Side-chain preferences of a minibinder against a chitin-binding domain protein

The target is a chitin-binding type-3 domain-containing protein from Lachnospiraceae, possibly one domain of a larger chain. The site lies near its C-terminus and consists mostly of loops, with a short stretch of strand and a little helix. The starting binder has 64 residues and meets this surface with two helices. The structures and effects on binding described here are computed estimates, and none has been measured.

Target sequence: MSDSDIAVAAYTINLANVTAEPVFHPTGGTYSSEQSVVLSCATSGAVIRYTTDGSTPNSSSPIYSDPIKVASTTTIKAYATASGMNDSAVVSATYTINKDDIYPAWTPNIAYKAGDIVSYNGKNYKCIQAHTSLAGWEPSNVPALWQLQ

Starting binder: ESEELMEEMMMQIKSMIVMMQAFMERMEARGKPPTEEEQAQFNRLFATQMKRLKEIMKKMEEEQ

Folding the sequences together gives this model.
């Protein structure tokens, strides 16, 4: 058995001993609402570490344990480790959350139902109690009728 | 705590006053009394807000 055969076998064994990369669910992309991001790893007993600020995670980064709430545009980077194995590569997913333009402007003399959401002065408000709006009942003035979102 | 409940009560009262003032101002500007439907809506909304105010006051009483 040659020294080159031993080197190839050692190289082959070392590559097979790499922790699987984390998988993001849902995948990165553009969404119209808050996402709950689940990380998984195919390597049994793996620990996933991540960042939510776009920085490269390291051994001081938080350990994934619960779904990650993504309410605004966020880049998540993650990698996985397992005892006796090489660390996975760092993987990245970017979630663009675009909530703009999904709600109509508040208008007087409109019949609103509980749960309706409107835009007023750059903020979103949810109707608490069904009513027909009046001038003077703008959402910022009547928190009894409108809940700031 | 009682300070947070006092703030909630004051906000509730202010909101009820704003609702009443805007309703009355609209009727005055129009020069006609409210229709039966308009009056019924105001009464229903105000009654609901009064119930909420009573609930806040009950919580404050229970904390004393």
């Amino acid at each position: 058995m040659s020294d080159s055969d031993i080197a190839v076998a050692a190289y082959t064994i070392n590559l097979a001993n790499v922790t699987a990369e984390p998988v993001f669910h849902p995948t990165g992309g553009t969404y119209s609402s808050e996402q709950s991001v689940v990380l998984s790893c195919a390597t049994s007993g793996a620990v996933i570490r991540y960042t939510t600020d776009g920085s490269t995670p390291n051994s001081s980064s938080p350990i994934y344990s619960d779904p990650i709430k993504v309410a605004s545009t966020t880049t998540i980077k993650a990698y996985a480790t397992a005892s006796g194995m090489n660390d996975s590569a760092v993987v990245s997913a970017t979630y663009t959350i675009n909530k703009d333009d999904i709600y109509p402007a508040w208008t007087p003399n409109i019949a609103y139902k509980a749960g309706d959401i409107v835009s007023y002065n750059g903020k979103n408000y949810k109707c608490i109690q069904a009513h027909t709006s009046l001038a003077g009942w703008e959402p910022s003035n009547v928190p009894a009728l409108w809940q700031l979102q | 705590e009682s300070e947070e409940l006092m703030e909630e009560m004051m906000m509730q009262i202010k909101s009820m006053i704003v609702m009443m003032q805007a309703f009355m101002e609209r009727m005055e500007a129009r020069g006609k009394p409210p229709t039966e439907e308009e009056q019924a809506q105001f009464n229903r909304l105000f009654a609901t807000q009064m119930k909420r105010l009573k609930e806040i006051m009950k919580k404050m009483e229970e904390e004393q």

The binder's first helix faces target residues L134, G136, W137 and N141 to L145, while its second reaches Q129, H131, T132, W137 and A144. Each candidate is compared with the parent sequence, the best design up to that point. Mutations always refer to the binder.

The first candidate is S15→M. This first-helix serine rests against the target's P143 and A144 and hydrogen bonds to the A144 backbone. The sequence containing methionine is predicted to bind more loosely. It has no reliable placement on the target, plausibly because methionine needs more room and cannot replace the hydroxyl's bond.

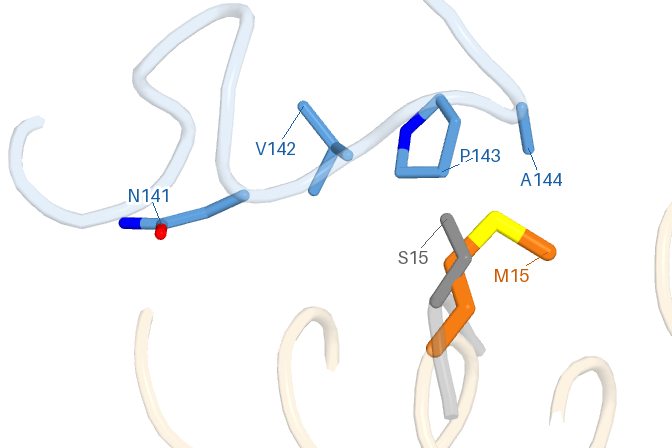
S15→M beside target N141 to A144, with the old side chain in gray, the new one in orange and target residues in blue. In every panel, a dashed line is a polar contact in that particular model; the text counts only contacts that most of the models share.

V18→T alters a first-helix valine lying against target N141 and V142. The variant is computed to bind about as strongly as the parent, which is retained. Threonine keeps N141 but loses V142, which binder M19 now touches. Its similar size and branching probably make it an adequate substitute.

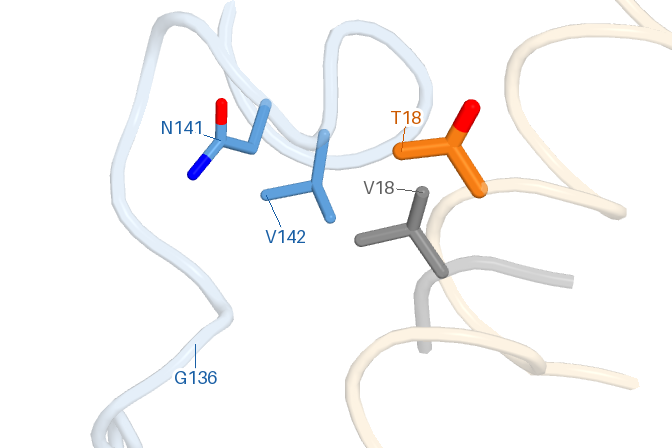
V18→T with target G136, N141 and V142.

S15→V + M19→L + R52→M replaces the serine and the second-helix arginine, both bonded to the target's A144 backbone, along with a methionine that contacts target W137 and L145. Given these mutations, the model would expect diminished binding. The binder's position becomes uncertain. Lost backbone bonding could be responsible, although the three effects cannot be separated.

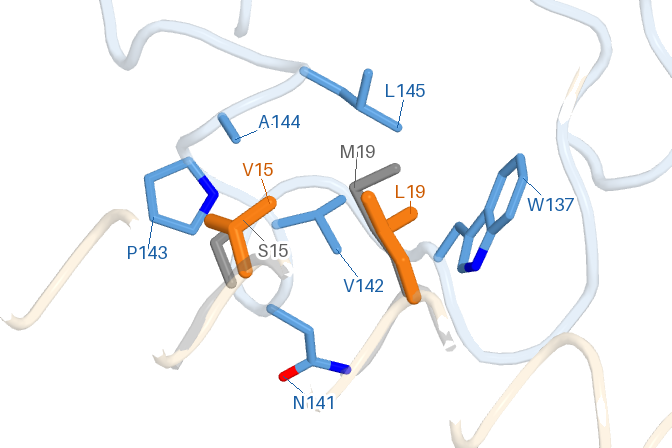
S15→V and M19→L, overlaid on the parent's pose, with target W137 and N141 to L145.

Q41→Y + T48→L + Q49→Y changes the polar face of the second helix. Q41 touches target H131 and bonds to the T132 backbone, while T48 and Q49 bond to target Q129. The predicted effect is a large impairment. No dependable pose emerges, perhaps because bulkier, less polar groups fit this edge poorly.

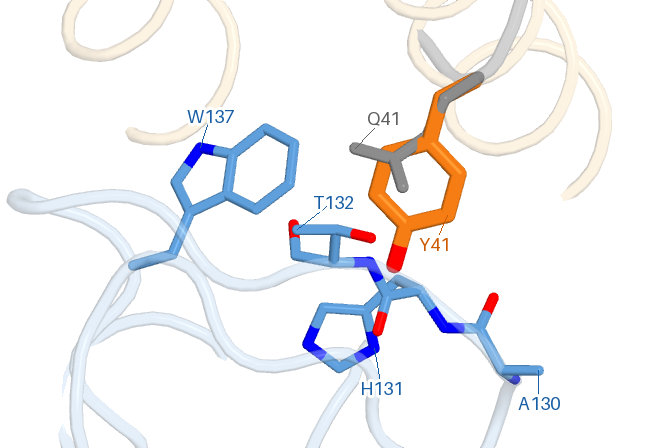
Q41→Y, overlaid on the parent's pose, with target A130, H131, T132 and W137.

R52→Y isolates the arginine bonded to the target's A144 backbone. The tyrosine sequence is expected to bind with essentially unchanged tightness and is not adopted. Tyrosine makes no lasting contact, and binder T48 loses its bond to Q129, while binder M19 and L45 gain contacts with V142 and L145. The arginine's bond therefore seems dispensable.

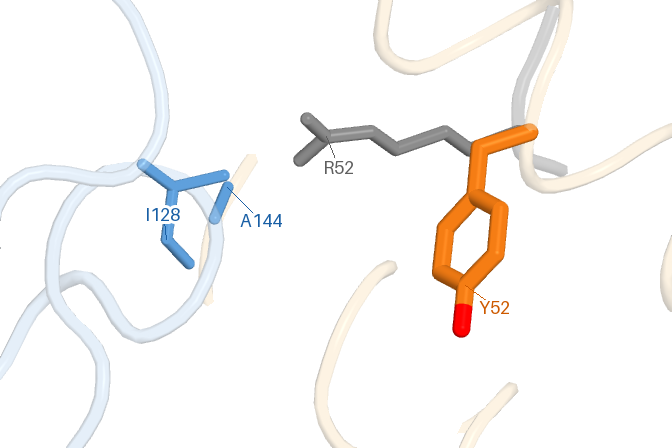
R52→Y with target I128 and A144.

T48→N changes a threonine that both leans on target Q129 and hydrogen bonds to it. This variant is predicted to bind more strongly and becomes the parent. Asparagine preserves the bond without the packing, binder R44 bonds to the target's A130 backbone, and binder L45 reaches L145. An amide may pair with Q129 in a way that lets the helix settle better.

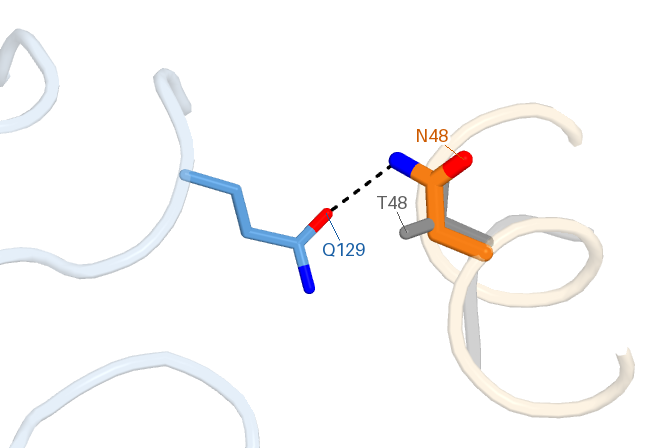
T48→N with target Q129.

S15→Q + F23→A + Q49→M affects the serine at target A144, a first-helix phenylalanine against L134, and the glutamine bonded to Q129. The model expects greatly diminished binding. It cannot place the binder with confidence. Crowding at position 15 and lost hydrophobic cover at position 23 are both possible causes.

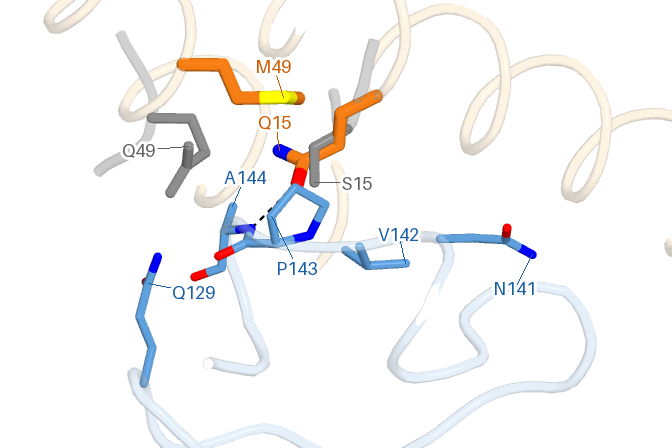
S15→Q and Q49→M with target Q129 and N141 to A144.

Q49→T alone shortens that glutamine, which also touches target A144. A large improvement is predicted, and the mutation joins N48 in the parent. Threonine keeps the A144 contact but gives up the Q129 bond, and binder S15 loses contact with P143. The gain is not evident from the contacts, though a compact side chain may fit beside A144 more easily than a long, flexible one.

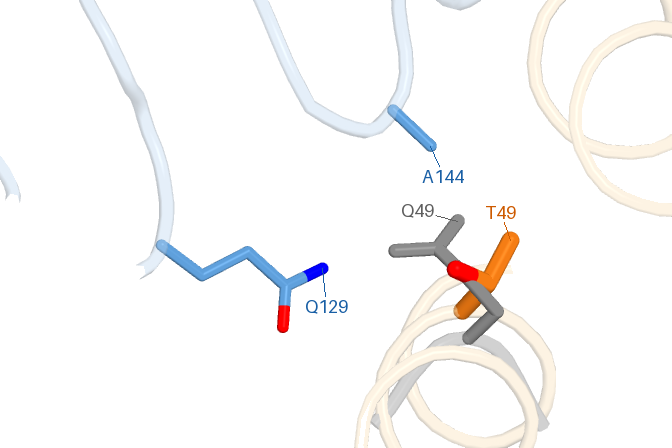
Q49→T with target Q129 and A144.

S15→M is now made in this new background, where the serine touches target V142 and A144 and still bonds to the A144 backbone. The methionine sequence is predicted to bind far more loosely. Once more the pose is unresolved, which supports a need for a small hydrogen-bonding residue here.

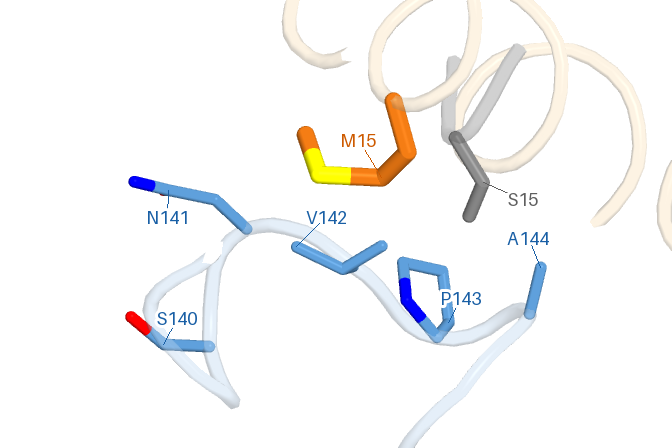
S15→M with target S140 to A144.

Q41→F + R44→M + L45→Q replaces the glutamine at target T132, an arginine that now only grazes A130, and a leucine nestled among Q129, H131, W137 and L145. The variant is computed to bind much less strongly than the parent. No convincing complex forms. Exchanging the polar and hydrophobic characters of positions 41 and 45 probably mismatches both, although neither is tested alone here.

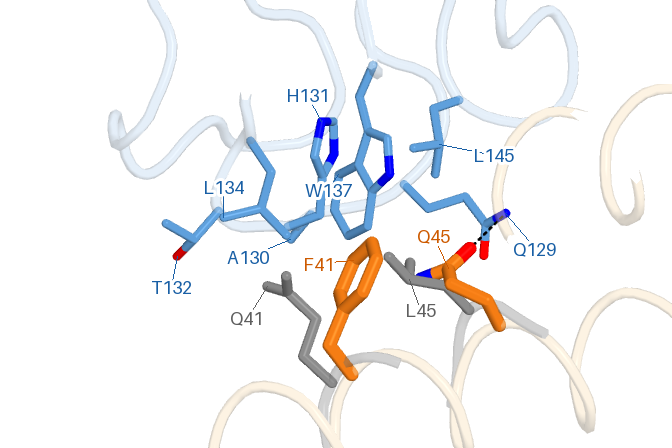
L45→Q and Q41→F with target residues including H131, T132, W137 and L145.

E25→K + R26→F + Q41→N involves a first-helix glutamate without persistent target contacts, an arginine against target L134, and again the glutamine at H131 and T132. Given this combination, binding is expected to diminish. K25 stays clear of the target, F26 retains L134 and binder F42 gains W137, but N41 loses the glutamine's contacts. The shorter amide may fail to reach the strand, though the other mutations could contribute.

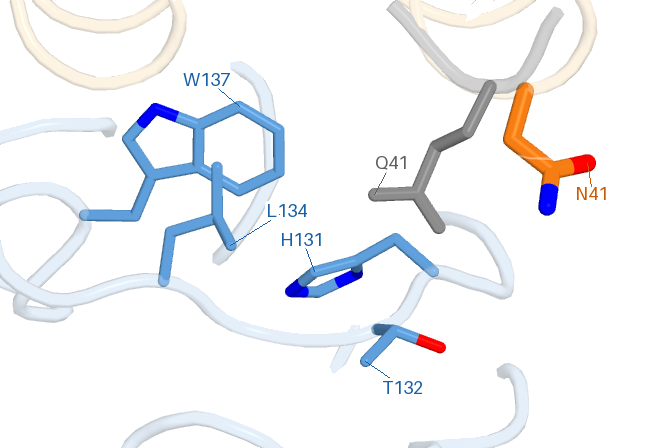
Q41→N with target H131, T132, L134 and W137.

L45→F enlarges the leucine enclosed by target Q129, H131, W137 and L145. The prediction is a severe impairment. Phenylalanine touches the same residues, and binder M19 and Q41 even gain contacts, so the contacts do not explain the loss. A rigid ring may simply be the wrong shape for this hollow.

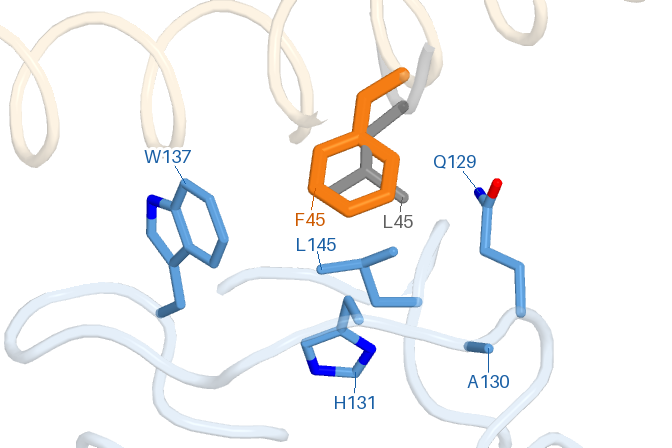
L45→F with target Q129, A130, H131, W137 and L145.

Q12→L changes a first-helix glutamine that only brushes target A144. The leucine sequence is modelled as binding about as tightly, and the parent stands. Leucine does pack against A144, but added hydrophobic contact at this margin apparently contributes little.

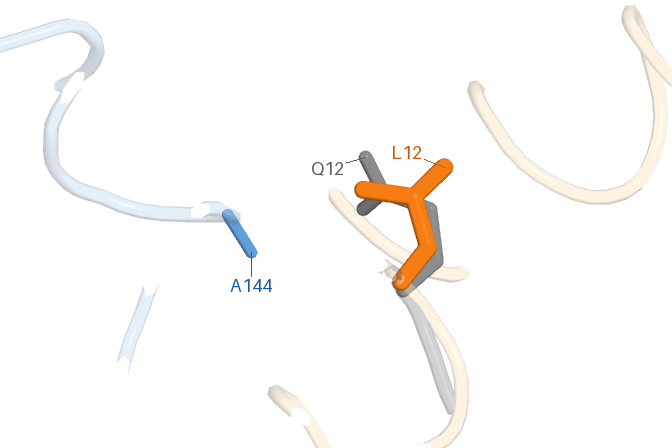
Q12→L with target A144.

K14→A + S15→D + N48→Y alters a lysine skimming target S140 and N141, the serine bonded to A144, and the asparagine bonded to Q129. The variant is predicted to bind far less strongly. Its placement is unreliable. Aspartate cannot ordinarily donate a hydrogen bond to a backbone carbonyl, and tyrosine may be too large beside Q129, so either could be at fault.

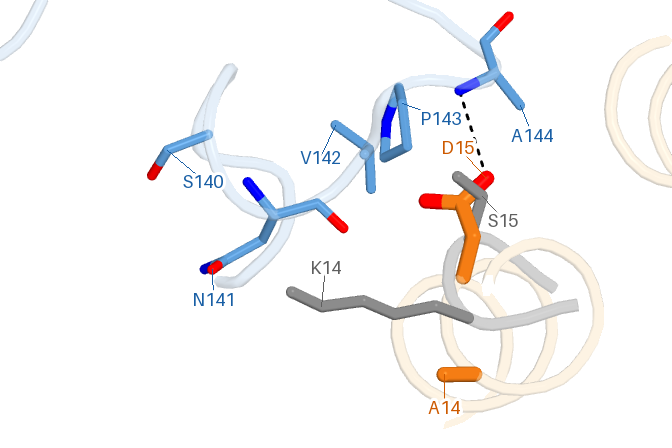
S15→D and K14→A with target S140 to A144.

M11→F + V18→L + A22→L adds bulk along the first helix, at residues touching target P143, the N141–V142 pair and G136, respectively. The model would expect sharply diminished binding. It finds no trustworthy pose. Alanine against glycine implies a close approach, and larger side chains could hold the helix away.

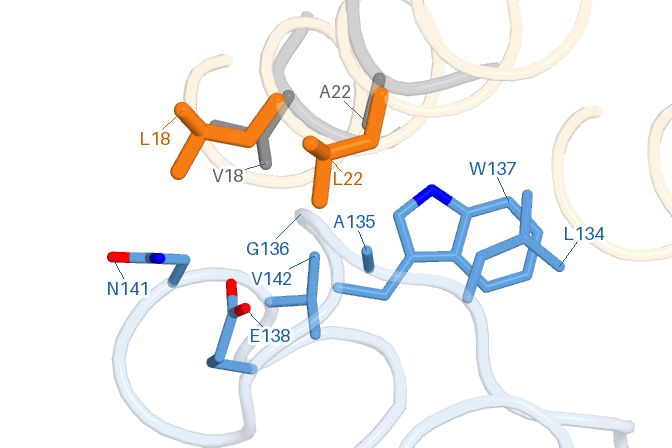
A22→L and V18→L, overlaid on the parent's pose, with target L134 to E138, N141 and V142.

M11→E + K14→M + M19→L changes the methionine on target P143, the lysine near S140 and N141, and the methionine on W137 and L145. The computed result is an improvement, and all three mutations are carried forward. E11 still touches P143, and M14 only grazes N141. L19 keeps its packing and its backbone hydrogen bond to W137 while adding V142. Branched leucine may fill this hydrophobic patch better, but the gain belongs to the set. Its presence here also suggests that it was not the main problem in the earlier combination with S15→V.

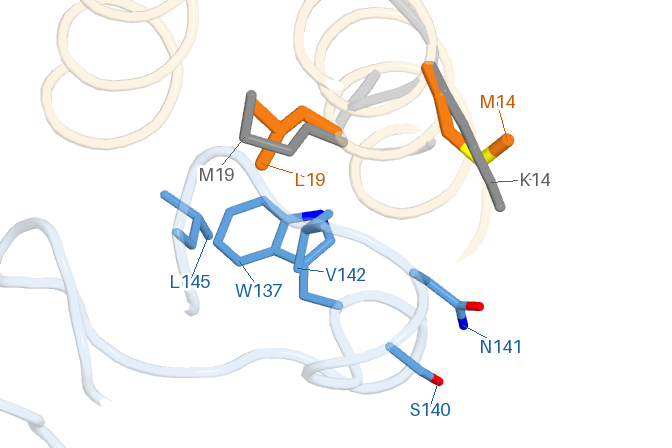
M19→L and K14→M with target W137, S140, N141, V142 and L145.

M6→R changes a first-helix residue with no stable target contact. The arginine sequence is expected to bind with much the same tightness and is not kept. It also stays off the target, consistent with a position outside the interface.

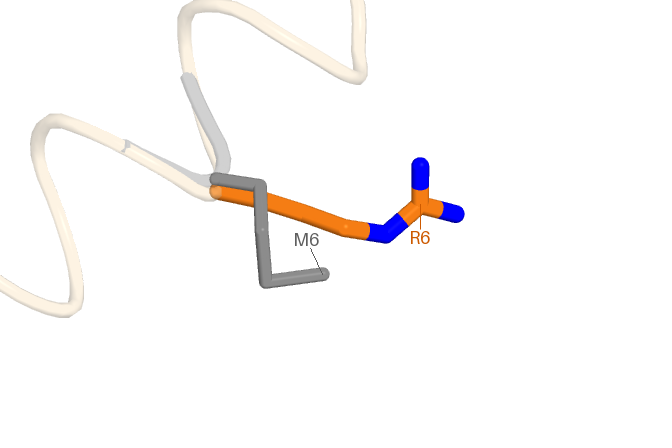
M6→R, with no target residue near enough to be drawn.

R44→P replaces the second-helix arginine that lightly touches target A130. The variant is predicted to bind much less strongly than the parent. Proline only skims Q129. Binder Q41 loses its packing on H131 and T132 and binder F23 leaves L134, despite a new Q41 bond to T132 and an F42 contact with W137. Proline lacks the backbone hydrogen a helix needs, so it probably distorts the segment that positions Q41.

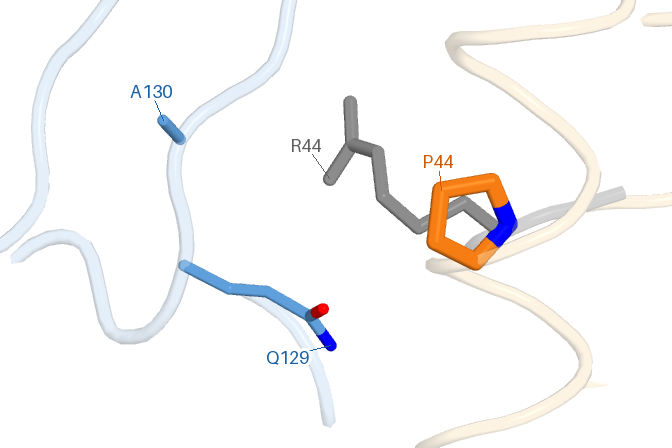
R44→P with target Q129 and A130.

The best design overall carries M11→E + K14→M + M19→L + T48→N + Q49→T. It has a confidently modelled interface and is predicted to bind far better than the starting binder.

Final sequence: ESEELMEEMMEQIMSMIVLMQAFMERMEARGKPPTEEEQAQFNRLFANTMKRLKEIMKKMEEEQ

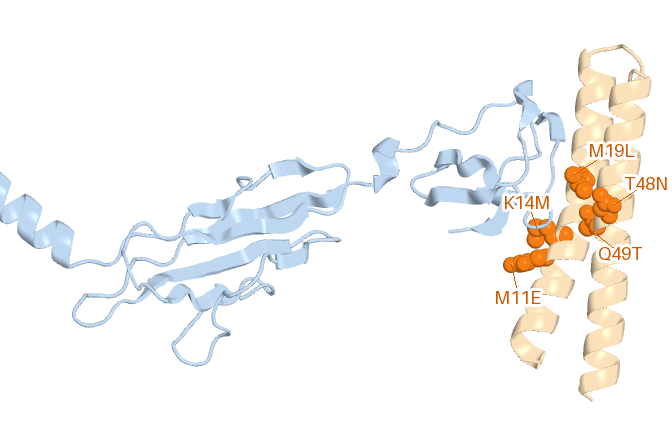
The final complex, with the target in pale blue, the binder in pale orange and side chains that differ from the start as orange spheres.

The predictions favor a binder that covers the target's W137 and L145 with medium-sized aliphatic side chains, as L19 and L45 do, and keeps small residues along the neighboring loops. These are serine at 15 to bond with the A144 backbone, threonine at 49 against A144, valine or threonine at 18, and probably alanine at 22 opposite G136. At the polar edge, they favor asparagine at 48 for Q129 and a glutamine at 41 long enough to reach the T132 backbone. Binder F23 and R26 cover L134, while positions 6, 12 and 52 tolerate the changes tried. The predictions argue against a bulky residue at 15, an aromatic ring at 45 and proline at 44 and, less certainly because the mutations came in groups, against added bulk at 18, 22, 41 and 48.